The target is an anti-anti-sigma factor from Rhodomicrobium, an antagonist of RsbW. Its site lies near the N-terminus and takes in a short strand, a helix and the loop between them.

Here is the target sequence: MTSTDAKTLELPGTLDIRTVPELKESLVAMLAVSPDLRVIGSDVAIATTPGLQLLMSAACSAEKQGGSLVLVDPSQTLQAAFTDIGCSSLITDWSKADG

And here is our starting binder, a nanobody: QVQLQESGGGLVQAGSSLRLACAATGSISGISSWGWYRQAPGKQRGMVAIIIRFVPNLYADSVKGRFTISRDNAKNTVYLQMNSLKPEDTATYYCHARERDRDDEYGDVYDYWGQGTQVTVSS

Numbering is sequential along each chain and follows no antibody scheme. All structures and binding effects are computed rather than measured, with a model scoring each interface.

At the start, the binder's CDR2 spans the target's strand and helix, with Phe54, Val55 and Leu58 facing a partly hydrophobic surface. The binder's Arg53 and Arg100 form salt bridges with target Glu22 and Glu25, respectively. Each round makes replacements in the working design, the best one so far.

We begin with P56S + L58M + D104E + V109I, and predicted affinity decreases sharply. Binder Leu58 had rested against target Lys7 and Ala29, while the other three residues only grazed the target. The variant cannot be placed reliably, and we cannot single out a cause. We keep the starting design.

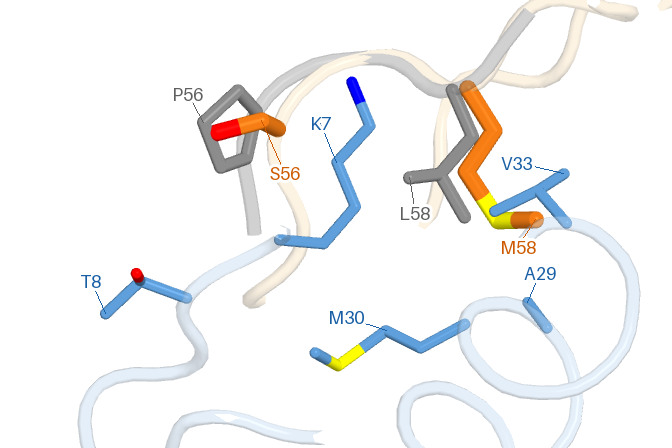
L58M and P56S laid onto the earlier pose near target Lys7, Thr8, Ala29 and Met30, with old side chains gray, new ones orange and target residues blue. The close-ups each come from a single predicted structure, whose polar contacts are dashed; some don't hold up in repeat predictions, and the text doesn't count them.

Round two, F54A, is predicted to be strongly deleterious. The binder's phenylalanine lay among target Leu9, Pro12, Glu22, Leu23 and Ser26, its backbone hydrogen-bonded to that of Glu10. With alanine, no dependable pose emerges, probably because a methyl group cannot fill the space between strand and helix.

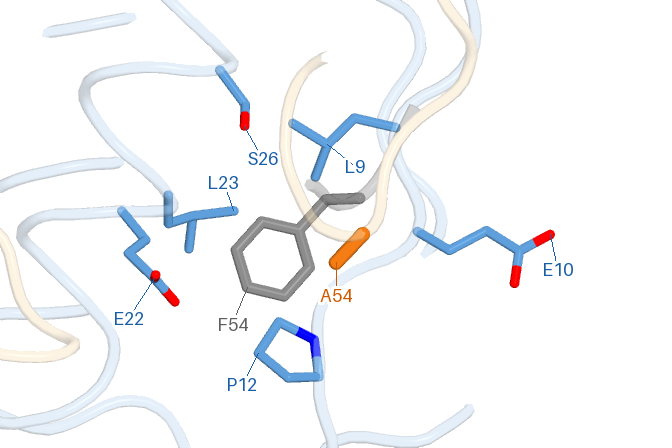
F54A laid onto the earlier pose among target Leu9, Pro12, Glu22 and Leu23.

In round three we have P56E, and the modelled interface improves. Proline brushed target Thr8; glutamate lightly touches Lys7 as well, and binder Arg100 gains contact with target Glu22. A negative charge near the lysine may help, as may freeing the backbone from proline's ring. Glu56 joins the working design.

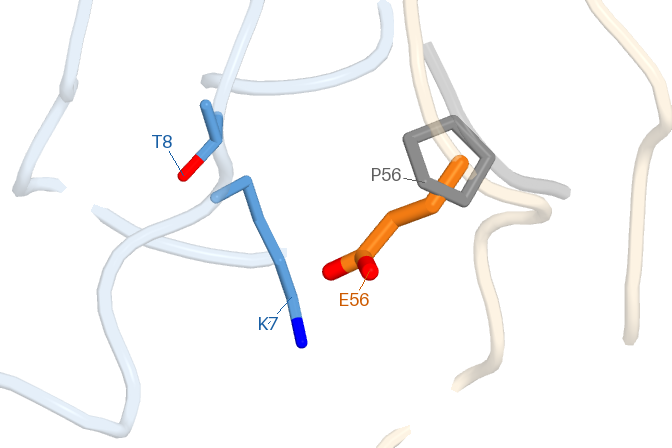
P56E beside target Lys7 and Thr8.

Next comes L58Y, which underperforms badly in silico. Leucine fitted against target Lys7 and Ala29, whereas the tyrosine variant has no convincing placement. The long, rigid aromatic side chain may be too much for this spot, and leucine stays.

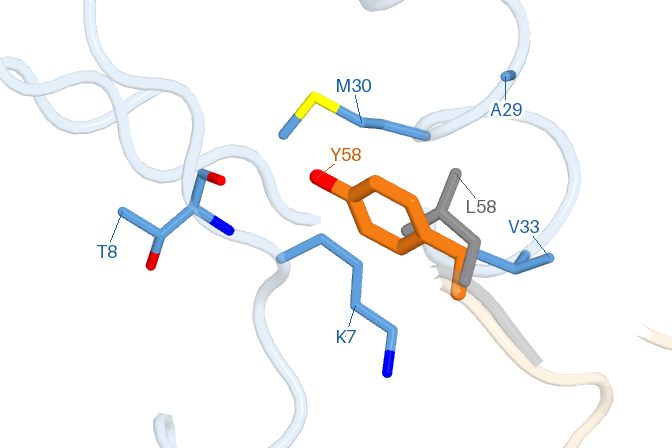
L58Y superimposed on the earlier pose near target Lys7, Ala29 and Met30.

Round five is R100K, and the result is far inferior by the score. Arginine in the binder's CDR3 lay against target Pro21 and Glu22. Lysine keeps the positive charge, yet the pose becomes uncertain, suggesting that arginine's reach or flat guanidinium group matters too.

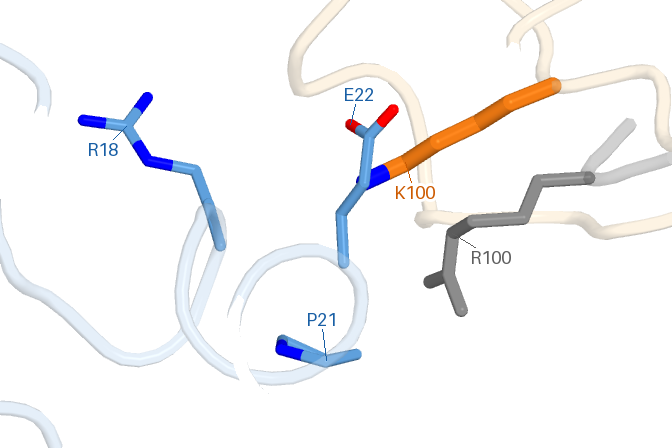
R100K with target Arg18, Pro21 and Glu22.

With E105Y in round six, predicted affinity increases. The CDR3 glutamate touched target Ile17, and tyrosine covers both Ile17 and Pro21. An aromatic ring plausibly suits these nonpolar neighbours better than a carboxylate does. We carry Tyr105 forward.

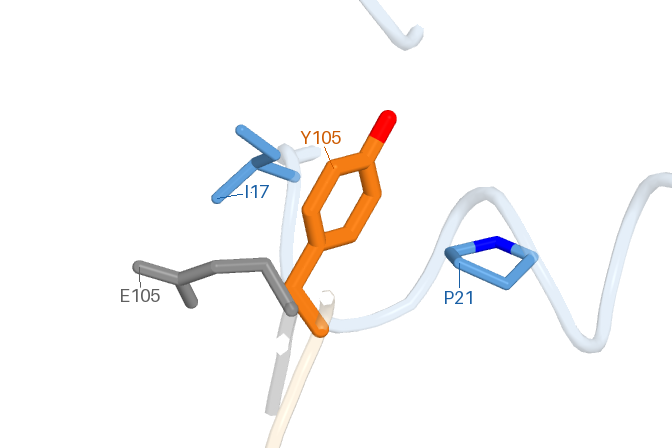
E105Y beside target Ile17 and Pro21.

Round seven combines I52V + F54I + L58D + R102K, and the modelled interface deteriorates severely. The binder loses the Phe54 ring, gains a charge where Leu58 met target Lys7, Ala29 and Met30, and gives up an arginine salt-bridged to target Glu22. Position 52, against the helix, also shrinks. No reliable pose remains, and these effects cannot be separated, so all four are dropped.

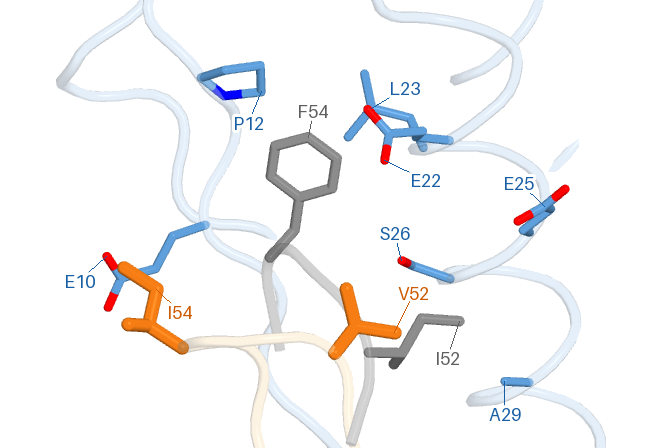
F54I and I52V laid onto the earlier pose near target Pro12, Glu22, Leu23, Glu25 and Ser26.

Round eight takes I52V alone, which is predicted to be roughly neutral. Isoleucine contacted target Glu25 and Ser26; valine, one carbon smaller, keeps only Ser26. That touch on Glu25 therefore seems dispensable. The working design retains isoleucine.

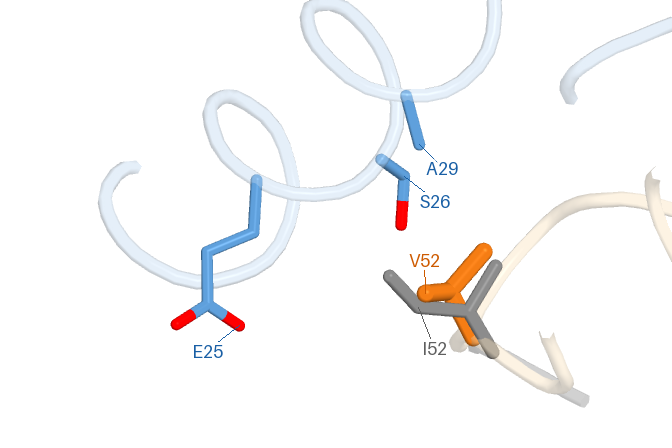
I52V near target Glu25, Ser26 and Ala29.

In round nine, F54L brings a large decrease in predicted affinity. Leucine is hydrophobic too, but the variant finds no trustworthy pose. The hollow formed by target Leu9, Pro12, Glu22 and Leu23 appears to need the breadth of a flat ring, so this replacement is discarded.

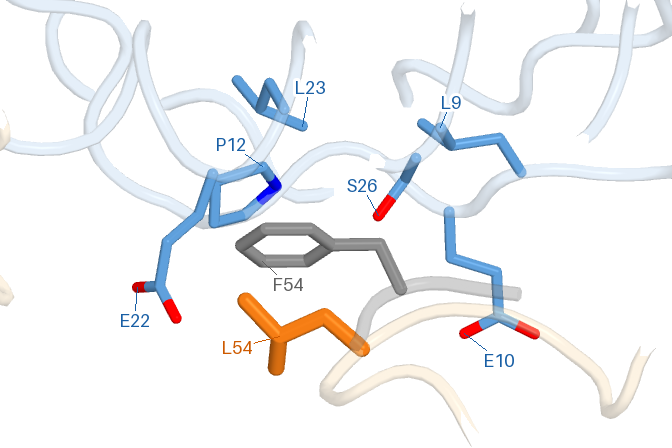
F54L superimposed on the earlier pose among target Leu9, Pro12, Glu22 and Leu23.

Round ten makes I52V + F54Y + V55A + D108Y, and the variant outperforms the working design in silico. Binder Tyr54 keeps phenylalanine's contacts and adds a hydrogen bond to target Glu22. Ala55 meets target Leu9 and Met30, where valine had lately reached only Met30. Val52 rests on target Ser26, and position 108 has no consistent contact before or after.

Meanwhile, binder Glu56 settles against target Lys7 and hydrogen-bonds to the Thr8 backbone through both its own backbone and its side chain. Perhaps the new hydroxyl and the smaller residue at 55 let CDR2 sit closer to the strand, but no single replacement can take the credit. All four go forward.

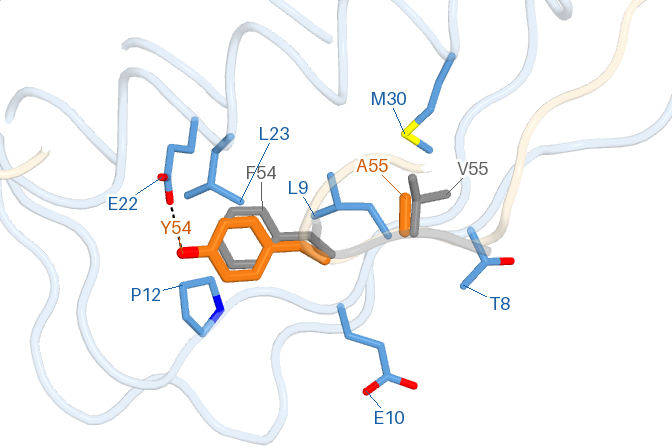
F54Y and V55A with target Thr8, Leu9, Glu10, Glu22 and Met30.

Round eleven, A55G, is predicted to be highly deleterious. Alanine's methyl lay against target Leu9 and Met30, while glycine only skims Thr8 and Leu9. Binder Tyr54 loses its hydrogen bonds to target Glu10 and Glu22, and Arg53 loses its bond to Ser26. New contacts, from binder Ser32 to Glu22 and Tyr54 to Ser26, do not compensate. Losing the methyl and adding flexibility probably lets the loop shift, and we keep alanine.

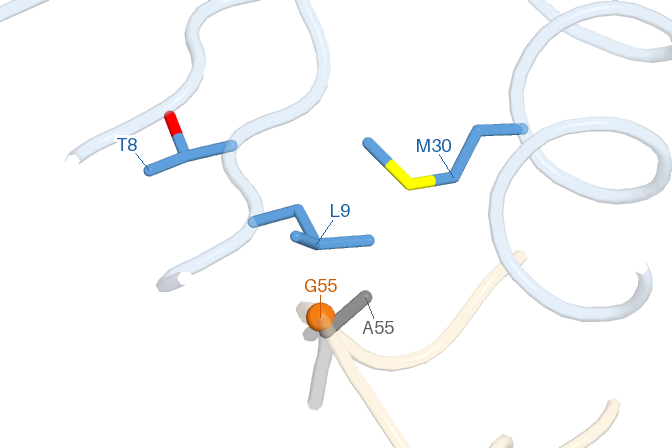
A55G beside target Thr8, Leu9 and Met30.

For round twelve we have Y54E, and the modelled interface deteriorates greatly. Tyrosine filled the hollow and hydrogen-bonded to target Glu22; the glutamate variant cannot be positioned with confidence. It would put a negative charge among nonpolar residues and beside another acid, a likely mismatch on both counts.

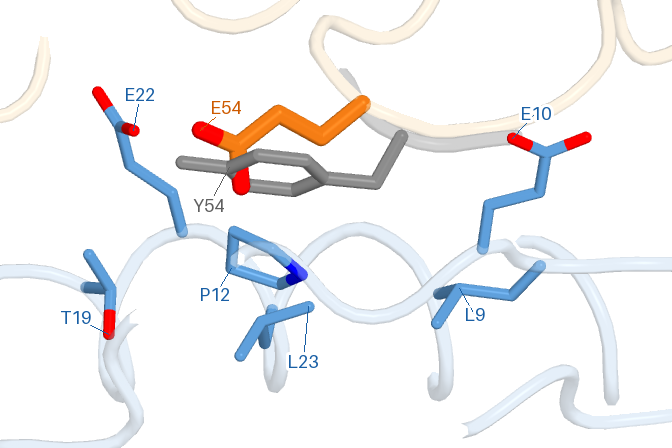
Y54E laid onto the earlier pose among target Leu9, Pro12, Glu22 and Leu23.

Round thirteen moves to CDR1 with S33I, which is predicted to be beneficial. Serine made no lasting contact, and isoleucine merely grazes target Glu25, so the contacts do not explain the gain. The larger side chain might support the binder's own loops. Ile33 enters the working design.

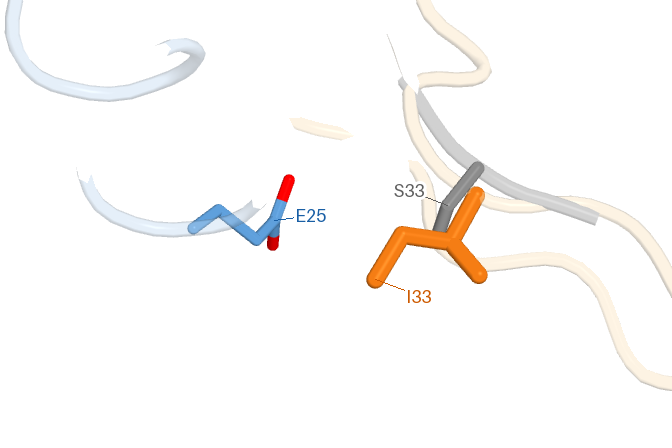
S33I near target Glu25.

In round fourteen, Y54L + A55I + R98A + R100H underperforms by a wide margin in silico. The set removes the binder's ring at 54, adds bulk against target Leu9 and Met30, and replaces both arginines that now form salt bridges with target Glu25. Any of these could contribute to the loss of a credible pose, and none is kept.

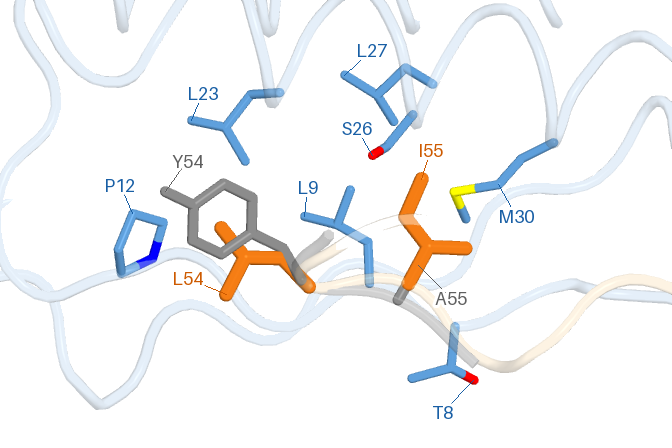
Y54L and A55I superimposed on the earlier pose near target Leu9, Pro12, Leu23 and Met30.

Round fifteen is L58M on its own, and predicted affinity decreases steeply. Methionine keeps leucine's contacts with target Lys7, Ala29 and Met30, and even reaches Val33. However, binder Glu56 loses its hydrogen bonds to target Thr8, and binder Arg98 loses its salt bridge to Glu25. The longer side chain seems to buy local contact by displacing the binder elsewhere, so leucine stays.

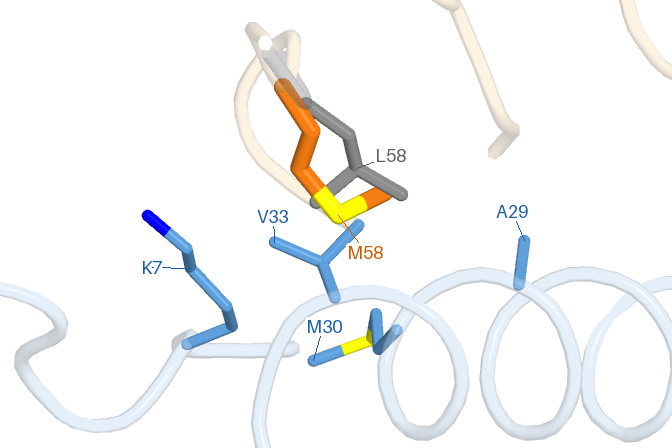
L58M with target Lys7, Ala29, Met30 and Val33.

With V52L in round sixteen, predicted affinity is essentially unchanged. Leucine adds target Ala29 to valine's Ser26 contact, and binder Leu58 reaches target Val33, but Ala55 loses touch with target Met30. The gains and losses may simply cancel. We keep valine.

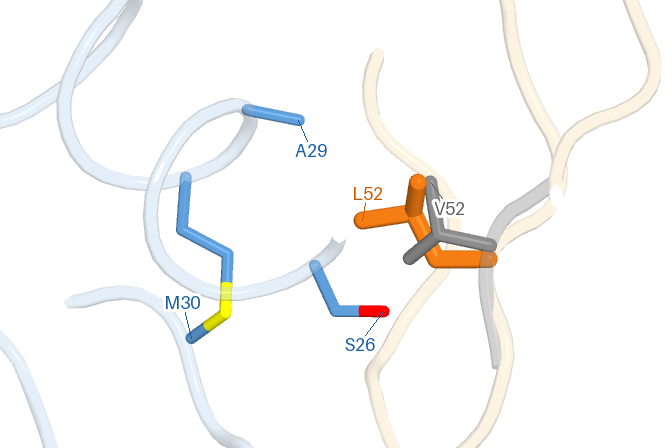
V52L near target Ser26, Ala29 and Met30.

Round seventeen, E56I, is markedly inferior by the score. Isoleucine preserves the backbone pairing with target Thr8, but loses glutamate's side-chain hydrogen bond to that residue and its contact with Lys7. Binder Val52 and Leu58 gain contacts with target Ala29 and Val33, respectively, without making up the difference. This suggests that the glutamate side chain itself matters, and it stays.

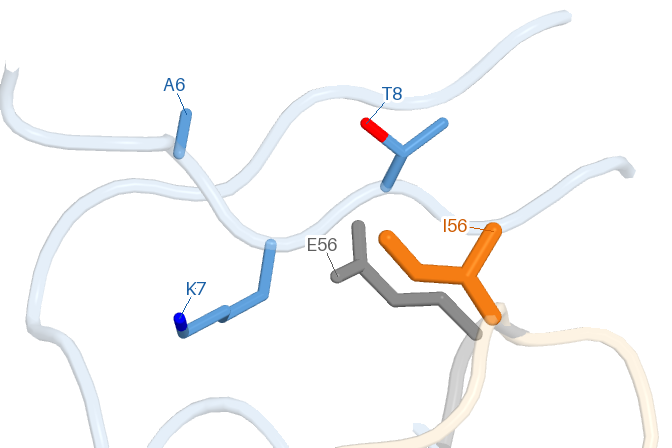
E56I beside target Ala6, Lys7 and Thr8.

The best design overall is thus the one from round thirteen, carrying S33I + I52V + F54Y + V55A + P56E + E105Y + D108Y. It far outperforms the starting nanobody in silico, and its interface is predicted with confidence.

Here is its sequence: QVQLQESGGGLVQAGSSLRLACAATGSISGISIWGWYRQAPGKQRGMVAIIVRYAENLYADSVKGRFTISRDNAKNTVYLQMNSLKPEDTATYYCHARERDRDDYYGYVYDYWGQGTQVTVSS

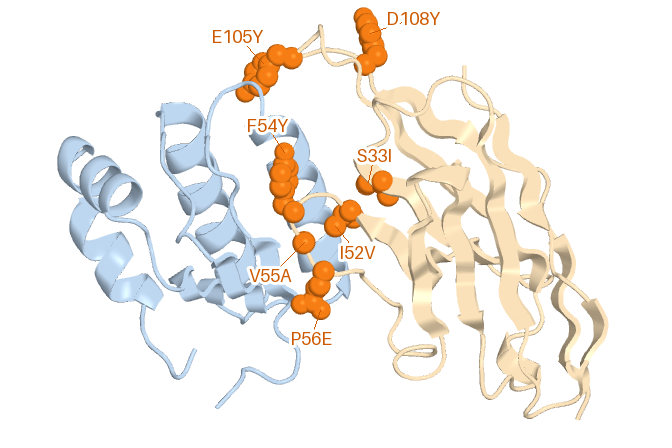
The whole final complex, with the target pale blue, the binder pale orange and side chains that differ from the start as orange spheres.

So what does this target want from a binder? The predictions favor a CDR2 that pairs with the target's strand at Thr8 and Glu10 while filling the space beside the helix. That calls for an aromatic ring at binder position 54, where tyrosine can also bond to target Glu22. Alongside it they favor a small alanine at 55, glutamate at 56 by target Lys7 and Thr8, and leucine at 58. Position 52 is more forgiving, accepting valine, isoleucine or leucine.

Around that core, the favored design presents arginines at 53, 98 and 100 to target Glu22 and Glu25, and tyrosine at 105 to target Ile17 and Pro21. Isoleucine at binder position 33 is also preferred, for unclear reasons. The predictions argue against non-aromatic residues at 54, glycine at 55, isoleucine at 56 and tyrosine at 58. They also warn against two swaps that look conservative, methionine for leucine at 58 and lysine for arginine at 100.